# Mutating a nanobody against ferredoxin

Target, a ferredoxin from Rhodospirillaceae: MTDRAIYPADLATACTKKAGQKYQPSNGTEGWCFIEAWCVDCARDAAHRADPALGDGCAILATTMALRVDDEDYPIEWQFGPDGQPRCTAFTAEGMPERCHHTDDLFGGGS

Starting nanobody: QVQLQESGGGLVQAGGSLRLSCAASGNTEYIYYEGWYRQAPGKEREFVAAISRGGSTIYADSVKGRFTISRDNAKNTVYLQMNSLKPEDTAVYYCASFFNFYWGQGTQVTVSS

Backbone model:
Amino acid sequence: MTDRAIYPADLATACTKKAGQKYQPSNGTEGWCFIEAWCVDCARDAAHRADPALGDGCAILATTMALRVDDEDYPIEWQFGPDGQPRCTAFTAEGMPERCHHTDDLFGGGS
Amino acid sequence: QVQLQESGGGLVQAGGSLRLSCAASGNTEYIYYEGWYRQAPGKEREFVAAISRGGSTIYADSVKGRFTISRDNAKNTVYLQMNSLKPEDTAVYYCASFFNFYWGQGTQVTVSS
Repeated sequence: MTDRAIYPADLATACTKKAGQKYQPSNGTEGWCFIEAWCVDCARDAAHRADPALGDGCAILATTMALRVDDEDYPIEWQFGPDGQPRCTAFTAEGMPERCHHTDDLFGGGS
Repeated sequence: QVQLQESGGGLVQAGGSLRLSCAASGNTEYIYYEGWYRQAPGKEREFVAAISRGGSTIYADSVKGRFTISRDNAKNTVYLQMNSLKPEDTAVYYCASFFNFYWGQGTQVTVSS
């Protein structure tokens, strides 16, 4: 499992055939898990974290909350990866702690 | 099984304020992000703001500094305080449960110049 994986191994394996396809969380709890795994560490949301009232947030996140996955304008950056896990391909670390590597650092151990 | 009911829309002069409310009822399990879209005539739906169950907020850039989203968990109600309103804020505002695909019928906000 990667340190940002949100799917159990069996579900991720089932989704490997969707690699590169747009991803939208299936409910609010899944949405929270994804946002916590990717957006809270992302440079694209850093100004918002520093000043929640005035700082610019991530436009990709705002757009995924506005549109359905079958909309042509739904961000391709939220997609299934080659391992079947949801990912954000626009993720940019800002010098914050990297993805945690203590217990769930790797894909390749958990199938 | 979830109903979202908006209230608080109306007509206001530019520079004025309004407060929208969204009361949720029904089986709210799995609802985590609630908030607001808006849609003006002839325009695409636009994200406005969201608040998580834990109180974390997300705002569109166009409303930052002017709009504040908040929640009262005891009342299952989410509020949108809209200050410094501009004519371009004129739209139907819809309460939504993000990623659960529940939404209300909308409330009209009209900002006159």

The site centers on the target's helical residues Gly28, Gly31, Trp32, Ile35, Leu61, Ala62 and Met65, a largely nonpolar surface. Around it lie Trp78, His48, the loop from Gln24 to Asn27, and the acidic Asp45 and Asp56. Numbering is sequential along each chain and follows no antibody scheme. All structures and outcomes here are computed rather than measured, so read every effect on binding as a prediction.

## Tyr32Glu+Phe98Trp

What happens with an acid in CDR1 and a larger ring in CDR3? The design ranks far lower than the start. Originally, binder Tyr32 lies against target Gly28 and Trp32, hydrogen bonding to the latter, while binder Phe98 touches target Met65. The variant has no reliable pose, so contacts cannot explain the drop.

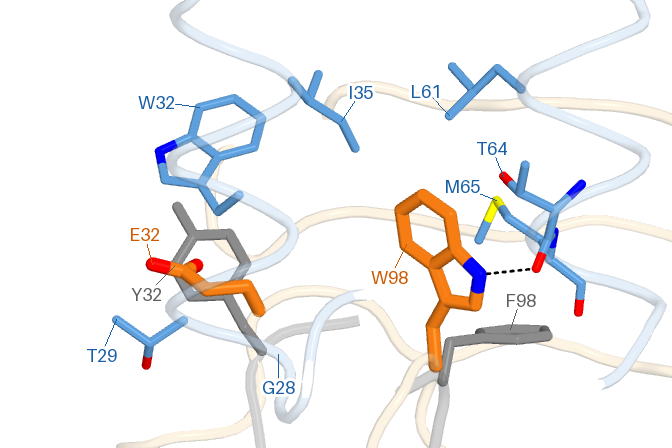
Tyr32Glu+Phe98Trp near target Gly28, Trp32 and Met65, with old side chains gray, new ones orange and target residues blue. Dashes in these pictures mark polar contacts in a single prediction; the description keeps to bonds found in a majority of the models.

## Phe98Tyr+Asn100Pro

How does CDR3 take a hydroxyl and a proline? The pair is expected to hurt greatly, leaving the start as the current lead. Proline cannot donate a hydrogen bond, so it may break the link from binder Asn100 to the backbone of target Gly28, but the variant's placement is too uncertain to tell.

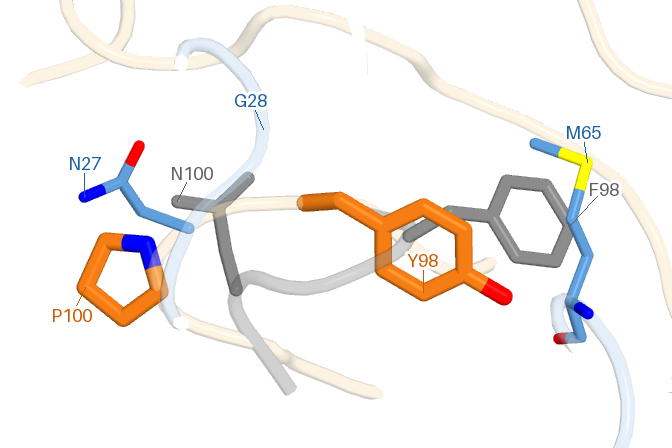
Phe98Tyr+Asn100Pro laid onto the earlier pose, beside target Asn27, Gly28 and Met65.

## Tyr32Glu+Tyr59Ile

What if Glu32 comes with an isoleucine in CDR2? This design ranks higher and becomes the current lead. Binder Glu32 still meets target Gly28 and Trp32, without tyrosine's hydrogen bond. Binder Ile59 grazes target His48 and Pro52, where tyrosine brushes only Pro52. The hydrogen bond appears dispensable, but these contacts do not explain the gain.

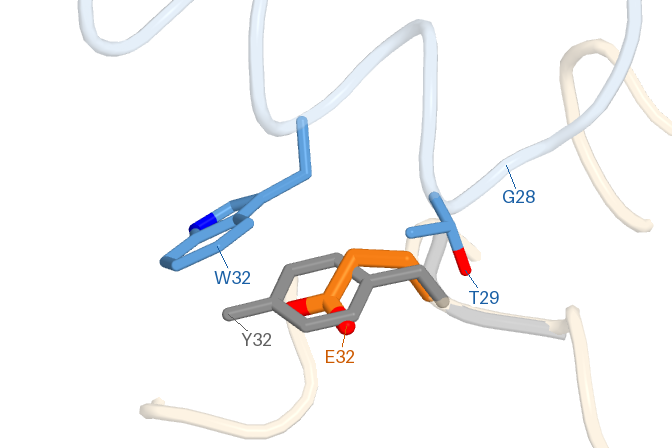
Tyr32Glu beside target Gly28, Thr29 and Trp32.

## Tyr33Ile+Ser56His

What comes of removing a CDR1 ring and adding one in CDR2? The modelled interaction gets stronger, and both mutations carry forward. Binder Tyr33 reaches target Trp32, Ile35 and Met65, whereas Ile33 sits against Gly31 and Trp32.

Binder Ser56 has no lasting contact, but His56 rests on target Trp32 and Val40 and hydrogen bonds to Asp45. A polar ring plausibly suits this border between nonpolar and acidic surface, though the step isolates neither mutation. Binder Ser52 also gains contact with target Trp32.

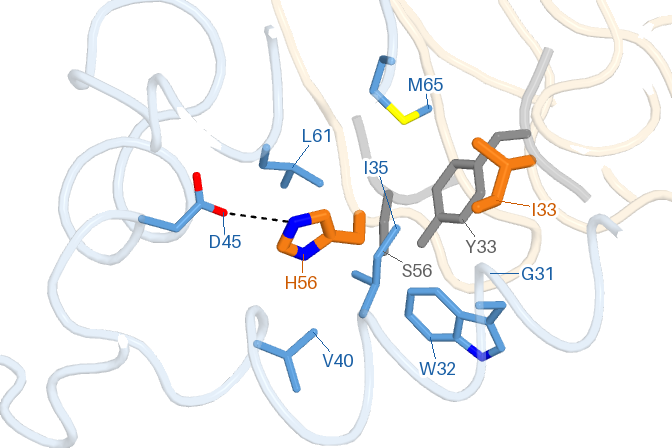
Tyr33Ile+Ser56His among target Gly31, Trp32, Val40 and Asp45.

## Ile33Tyr+Phe99Leu

How does restoring Tyr33 while shrinking residue 99 fare? It is computed to be strongly unfavorable. In the current lead, binder Ile33 touches target Gly31 and Trp32, and binder Phe99 spans target Gln24, Pro25, Asn27, Gly31, Met65 and Trp78. Leucine may cover less of that surface, but no dependable pose emerges to confirm it.

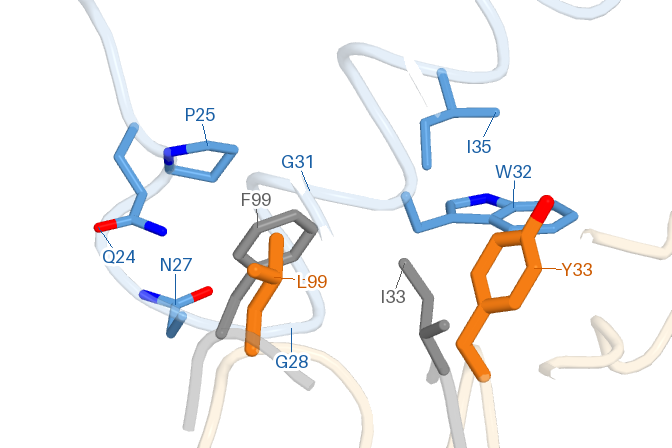
Ile33Tyr+Phe99Leu near target Pro25, Asn27, Gly31 and Trp32.

## Ile33Tyr+Phe98Trp

And if Tyr33 returns alongside tryptophan at 98? The design ranks lower than the current lead. Binder Tyr33 regains target Ile35 and Met65, while binder Trp98 keeps phenylalanine's contact with Met65 and adds a hydrogen bond to its backbone. However, binder Ser52 and His56 both leave target Trp32, suggesting that the added bulk disturbs neighboring packing.

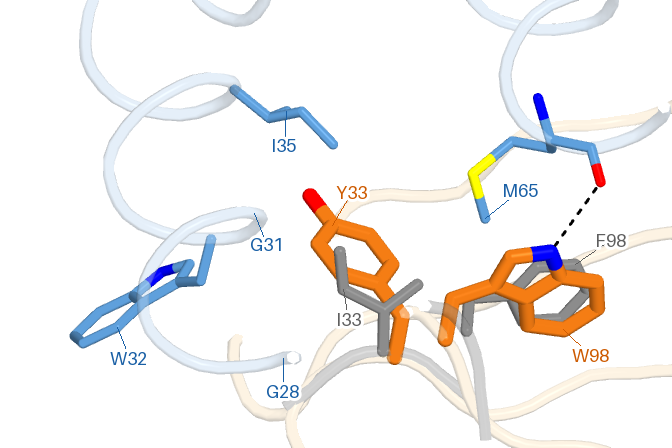
Ile33Tyr+Phe98Trp beside target Trp32, Ile35 and Met65.

## Glu32Phe+Ile33Phe

What do adjacent phenylalanines do in CDR1? The modelled interaction gets much weaker. Binder Phe32 touches target Gly28, Thr29 and Trp32, just as glutamate does, and binder Phe33 exchanges target Gly31 for Ile35 and Met65. These contacts leave the size of the loss unexplained.

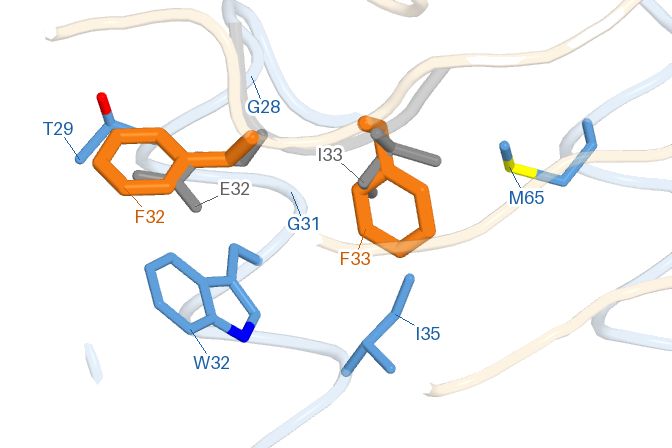
Glu32Phe+Ile33Phe against target Gly28, Thr29, Trp32 and Ile35.

## Ile59Val+Phe99Leu

What follows from trimming side chains in CDR2 and CDR3? The variant ranks far lower. Binder Val59 keeps isoleucine's contact with target His48. Binder Leu99 touches target Pro25, Asn27 and Gly28 but gives up Gln24, Gly31, Met65 and Trp78. Leaving that mostly nonpolar surface unfilled is a likely cost.

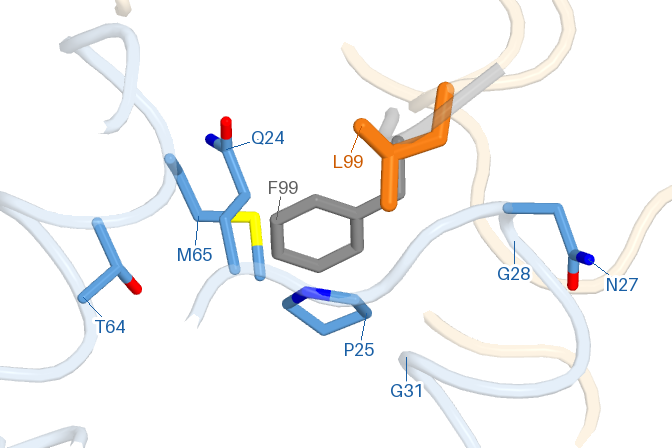
Phe99Leu near target Pro25, Asn27, Gly28 and Met65.

## Glu32Arg+Phe98Met

How does a charge reversal combine with a flexible side chain at 98? It is expected to hurt badly. The nanobody adopts a different pose: its Arg32 leaves target Gly28, Thr29 and Trp32 for a salt bridge with Asp45, contacts with His48 and Met65, and a hydrogen bond to the Asp56 backbone. Binder residue 98 moves from target Met65 to Trp32. The new salt bridge apparently cannot repay the rearrangement.

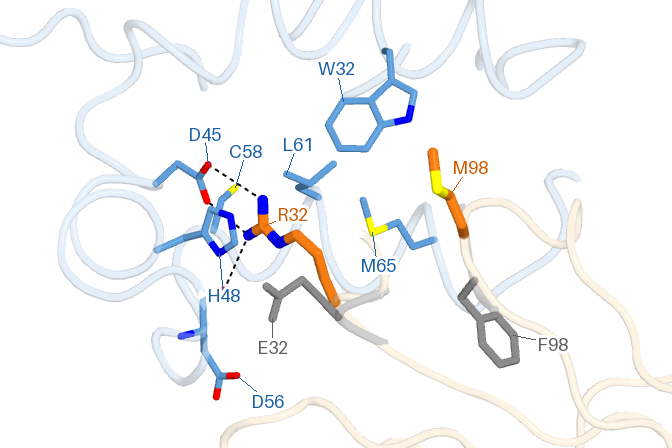
Glu32Arg+Phe98Met near target Trp32, Asp45 and His48, with the old binder laid onto the new pose.

## Ile59Tyr+Phe99Asp

What if Tyr59 returns and residue 99 becomes acidic? The combination is computed to be highly unfavorable. Binder Ile59 touches target His48 in the current lead, and binder Phe99 reaches target Met65 and Trp78. Burying a charge in that ring's place would probably be costly, although the variant cannot be placed with confidence.

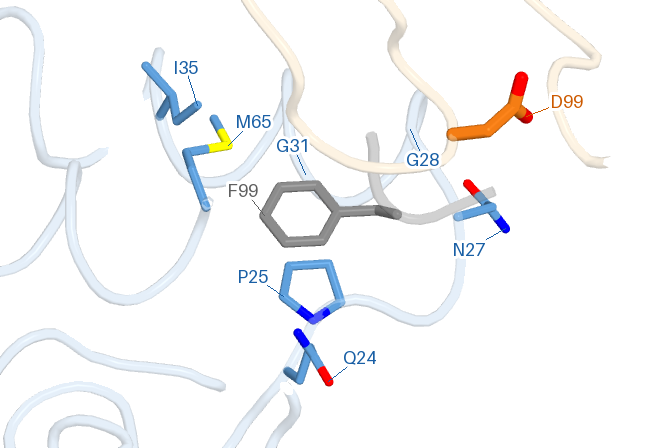
Phe99Asp near target Pro25, Asn27, Gly31 and Met65.

## Phe98Trp+Phe99Leu

What happens when residue 98 grows as residue 99 shrinks? The pair is expected to help, and it joins the current lead. Where binder Phe98 touches only target Met65, Trp98 also covers Gly31, Ile35 and Trp78. Binder Leu99 keeps target Gln24, Pro25 and Asn27 and forms a backbone hydrogen bond with Gly28, as binder Asn100 loses its bond there.

Each mutation appears earlier in losing designs with other partners. Together they seem complementary: tryptophan takes over the surface that leucine vacates, and leucine may make room for the larger ring.

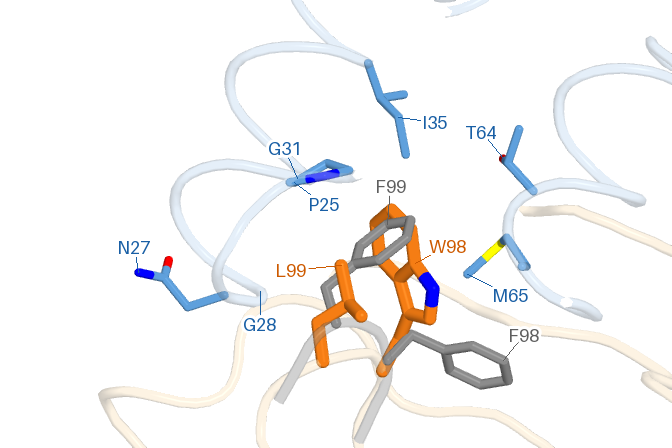
Phe98Trp+Phe99Leu among target Pro25, Gly28, Gly31, Ile35 and Met65.

## Ala50Val+Ser52Lys

How does CDR2 respond when small residues grow? The design ranks far below the current lead. Binder residues 50 and 52 still touch target Met65 and Trp32, respectively. Elsewhere, binder His56 loses target Val40, and binder Asp61 approaches the similarly charged target Asp56. The extra volume may push the nanobody out of its fit.

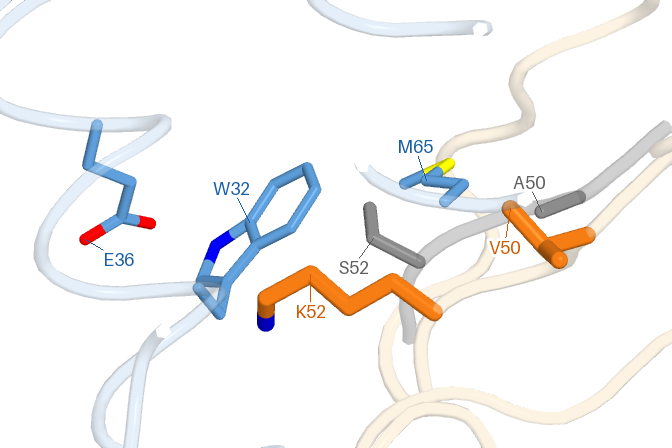
Ala50Val+Ser52Lys beside target Trp32, Glu36 and Met65.

## Ile58Tyr+Ile59Tyr

What about tyrosines in place of these neighboring isoleucines? The modelled interaction becomes far weaker. Binder Tyr58 keeps target Leu61 and Met65 but loses Ala62, and binder Tyr59 no longer holds target His48. Binder Phe47, Ala50 and His56 also lose contacts, suggesting that long, flat rings fit these helices less well.

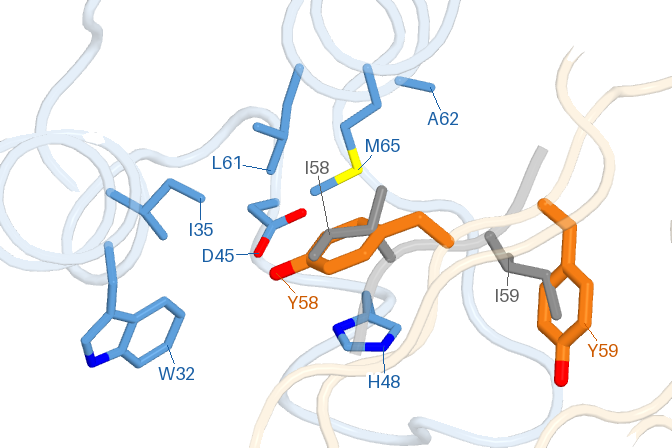
Ile58Tyr+Ile59Tyr near target His48, Leu61, Ala62 and Met65.

## Ser52Gly+Ile58His

Where does a design with glycine at 52 and histidine at 58 land? It ranks much lower. Binder Gly52 lacks serine's contact with target Trp32, and binder His58, like tyrosine, retains target Leu61 and Met65 but misses Ala62. Either the lost packing or a polar ring on nonpolar surface could be responsible.

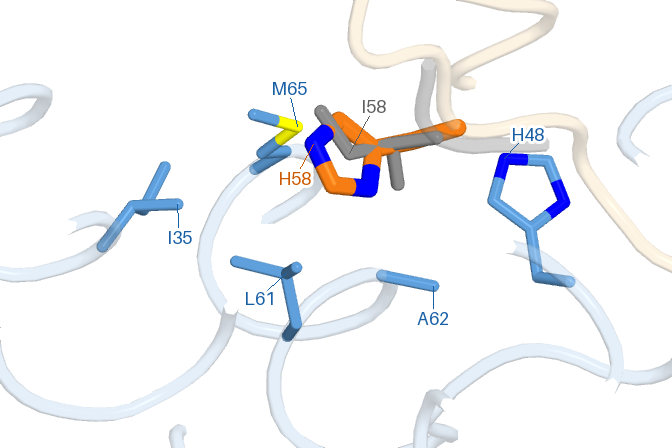
Ile58His beside target Leu61, Ala62 and Met65.

## Ser52Gly+Thr57Trp

What if Gly52 is paired with tryptophan at 57? This step is expected to hurt severely. Binder Ser52 touches target Trp32 in the current lead, and binder Thr57 hydrogen bonds to target His48 through both backbone and side chain. Tryptophan removes the hydroxyl and adds bulk, but without a trustworthy pose the cause stays open.

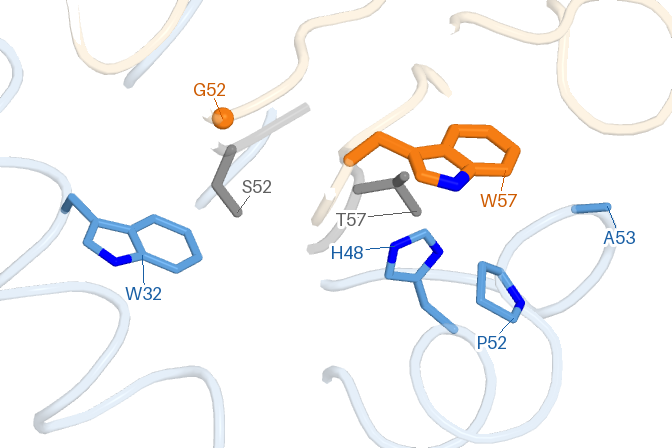
Ser52Gly+Thr57Trp near target Trp32, His48, Pro52 and Ala53.

## Ser52Asn+Trp98Phe

What results from an amide at 52 and a return to Phe98? The change is computed to be very unfavorable. Binder Asn52 still meets target Trp32, while binder Phe98 touches target Gly28 and Met65 but relinquishes Gly31, Ile35 and Trp78. This fits the idea that Leu99 needs a larger neighbor, though Asn52 may contribute.

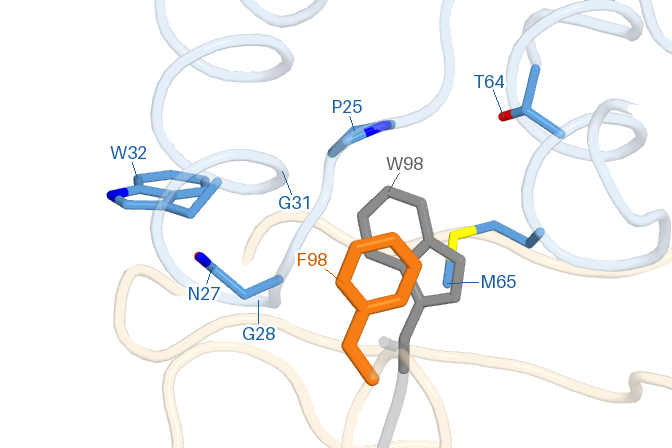
Trp98Phe near target Gly28, Gly31 and Met65.

## The resulting design and what the target wants

The best design carries Tyr32Glu+Tyr33Ile+Ser56His+Tyr59Ile+Phe98Trp+Phe99Leu. It ranks far higher than the start, and its interface is predicted with confidence.

Its sequence: QVQLQESGGGLVQAGGSLRLSCAASGNTEYIEIEGWYRQAPGKEREFVAAISRGGHTIIADSVKGRFTISRDNAKNTVYLQMNSLKPEDTAVYYCASWLNFYWGQGTQVTVSS

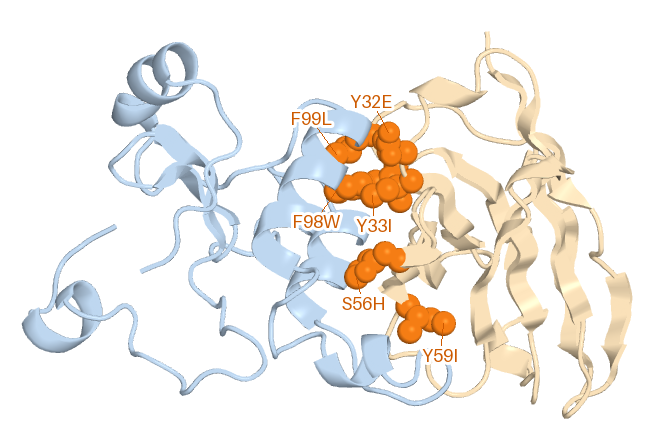
The final complex, with the target pale blue, the binder pale orange and side chains that differ from the start as orange spheres.

The predictions favor a CDR3 aromatic ring that reaches target Gly31, Met65 and Trp78, best supplied here by binder Trp98 with the smaller Leu99 beside it. Around target Trp32, they favor binder Glu32, a compact Ile33, a small Ser52 and the polar ring of His56. Binder Thr57 provides hydrogen bonds to target His48, with Ile59 packed alongside, while the binder's nonpolar Phe47, Ala50 and Ile58 cover the target helix bearing Met65.

They disfavor designs that put rings back at binder positions 33 or 59, introduce rings at 57 or 58, enlarge 50 and 52 together, strip 52 to glycine, or remove the ring at 99 without enlarging 98. Because every step changes a pair of residues, these preferences are best read as applying to combinations.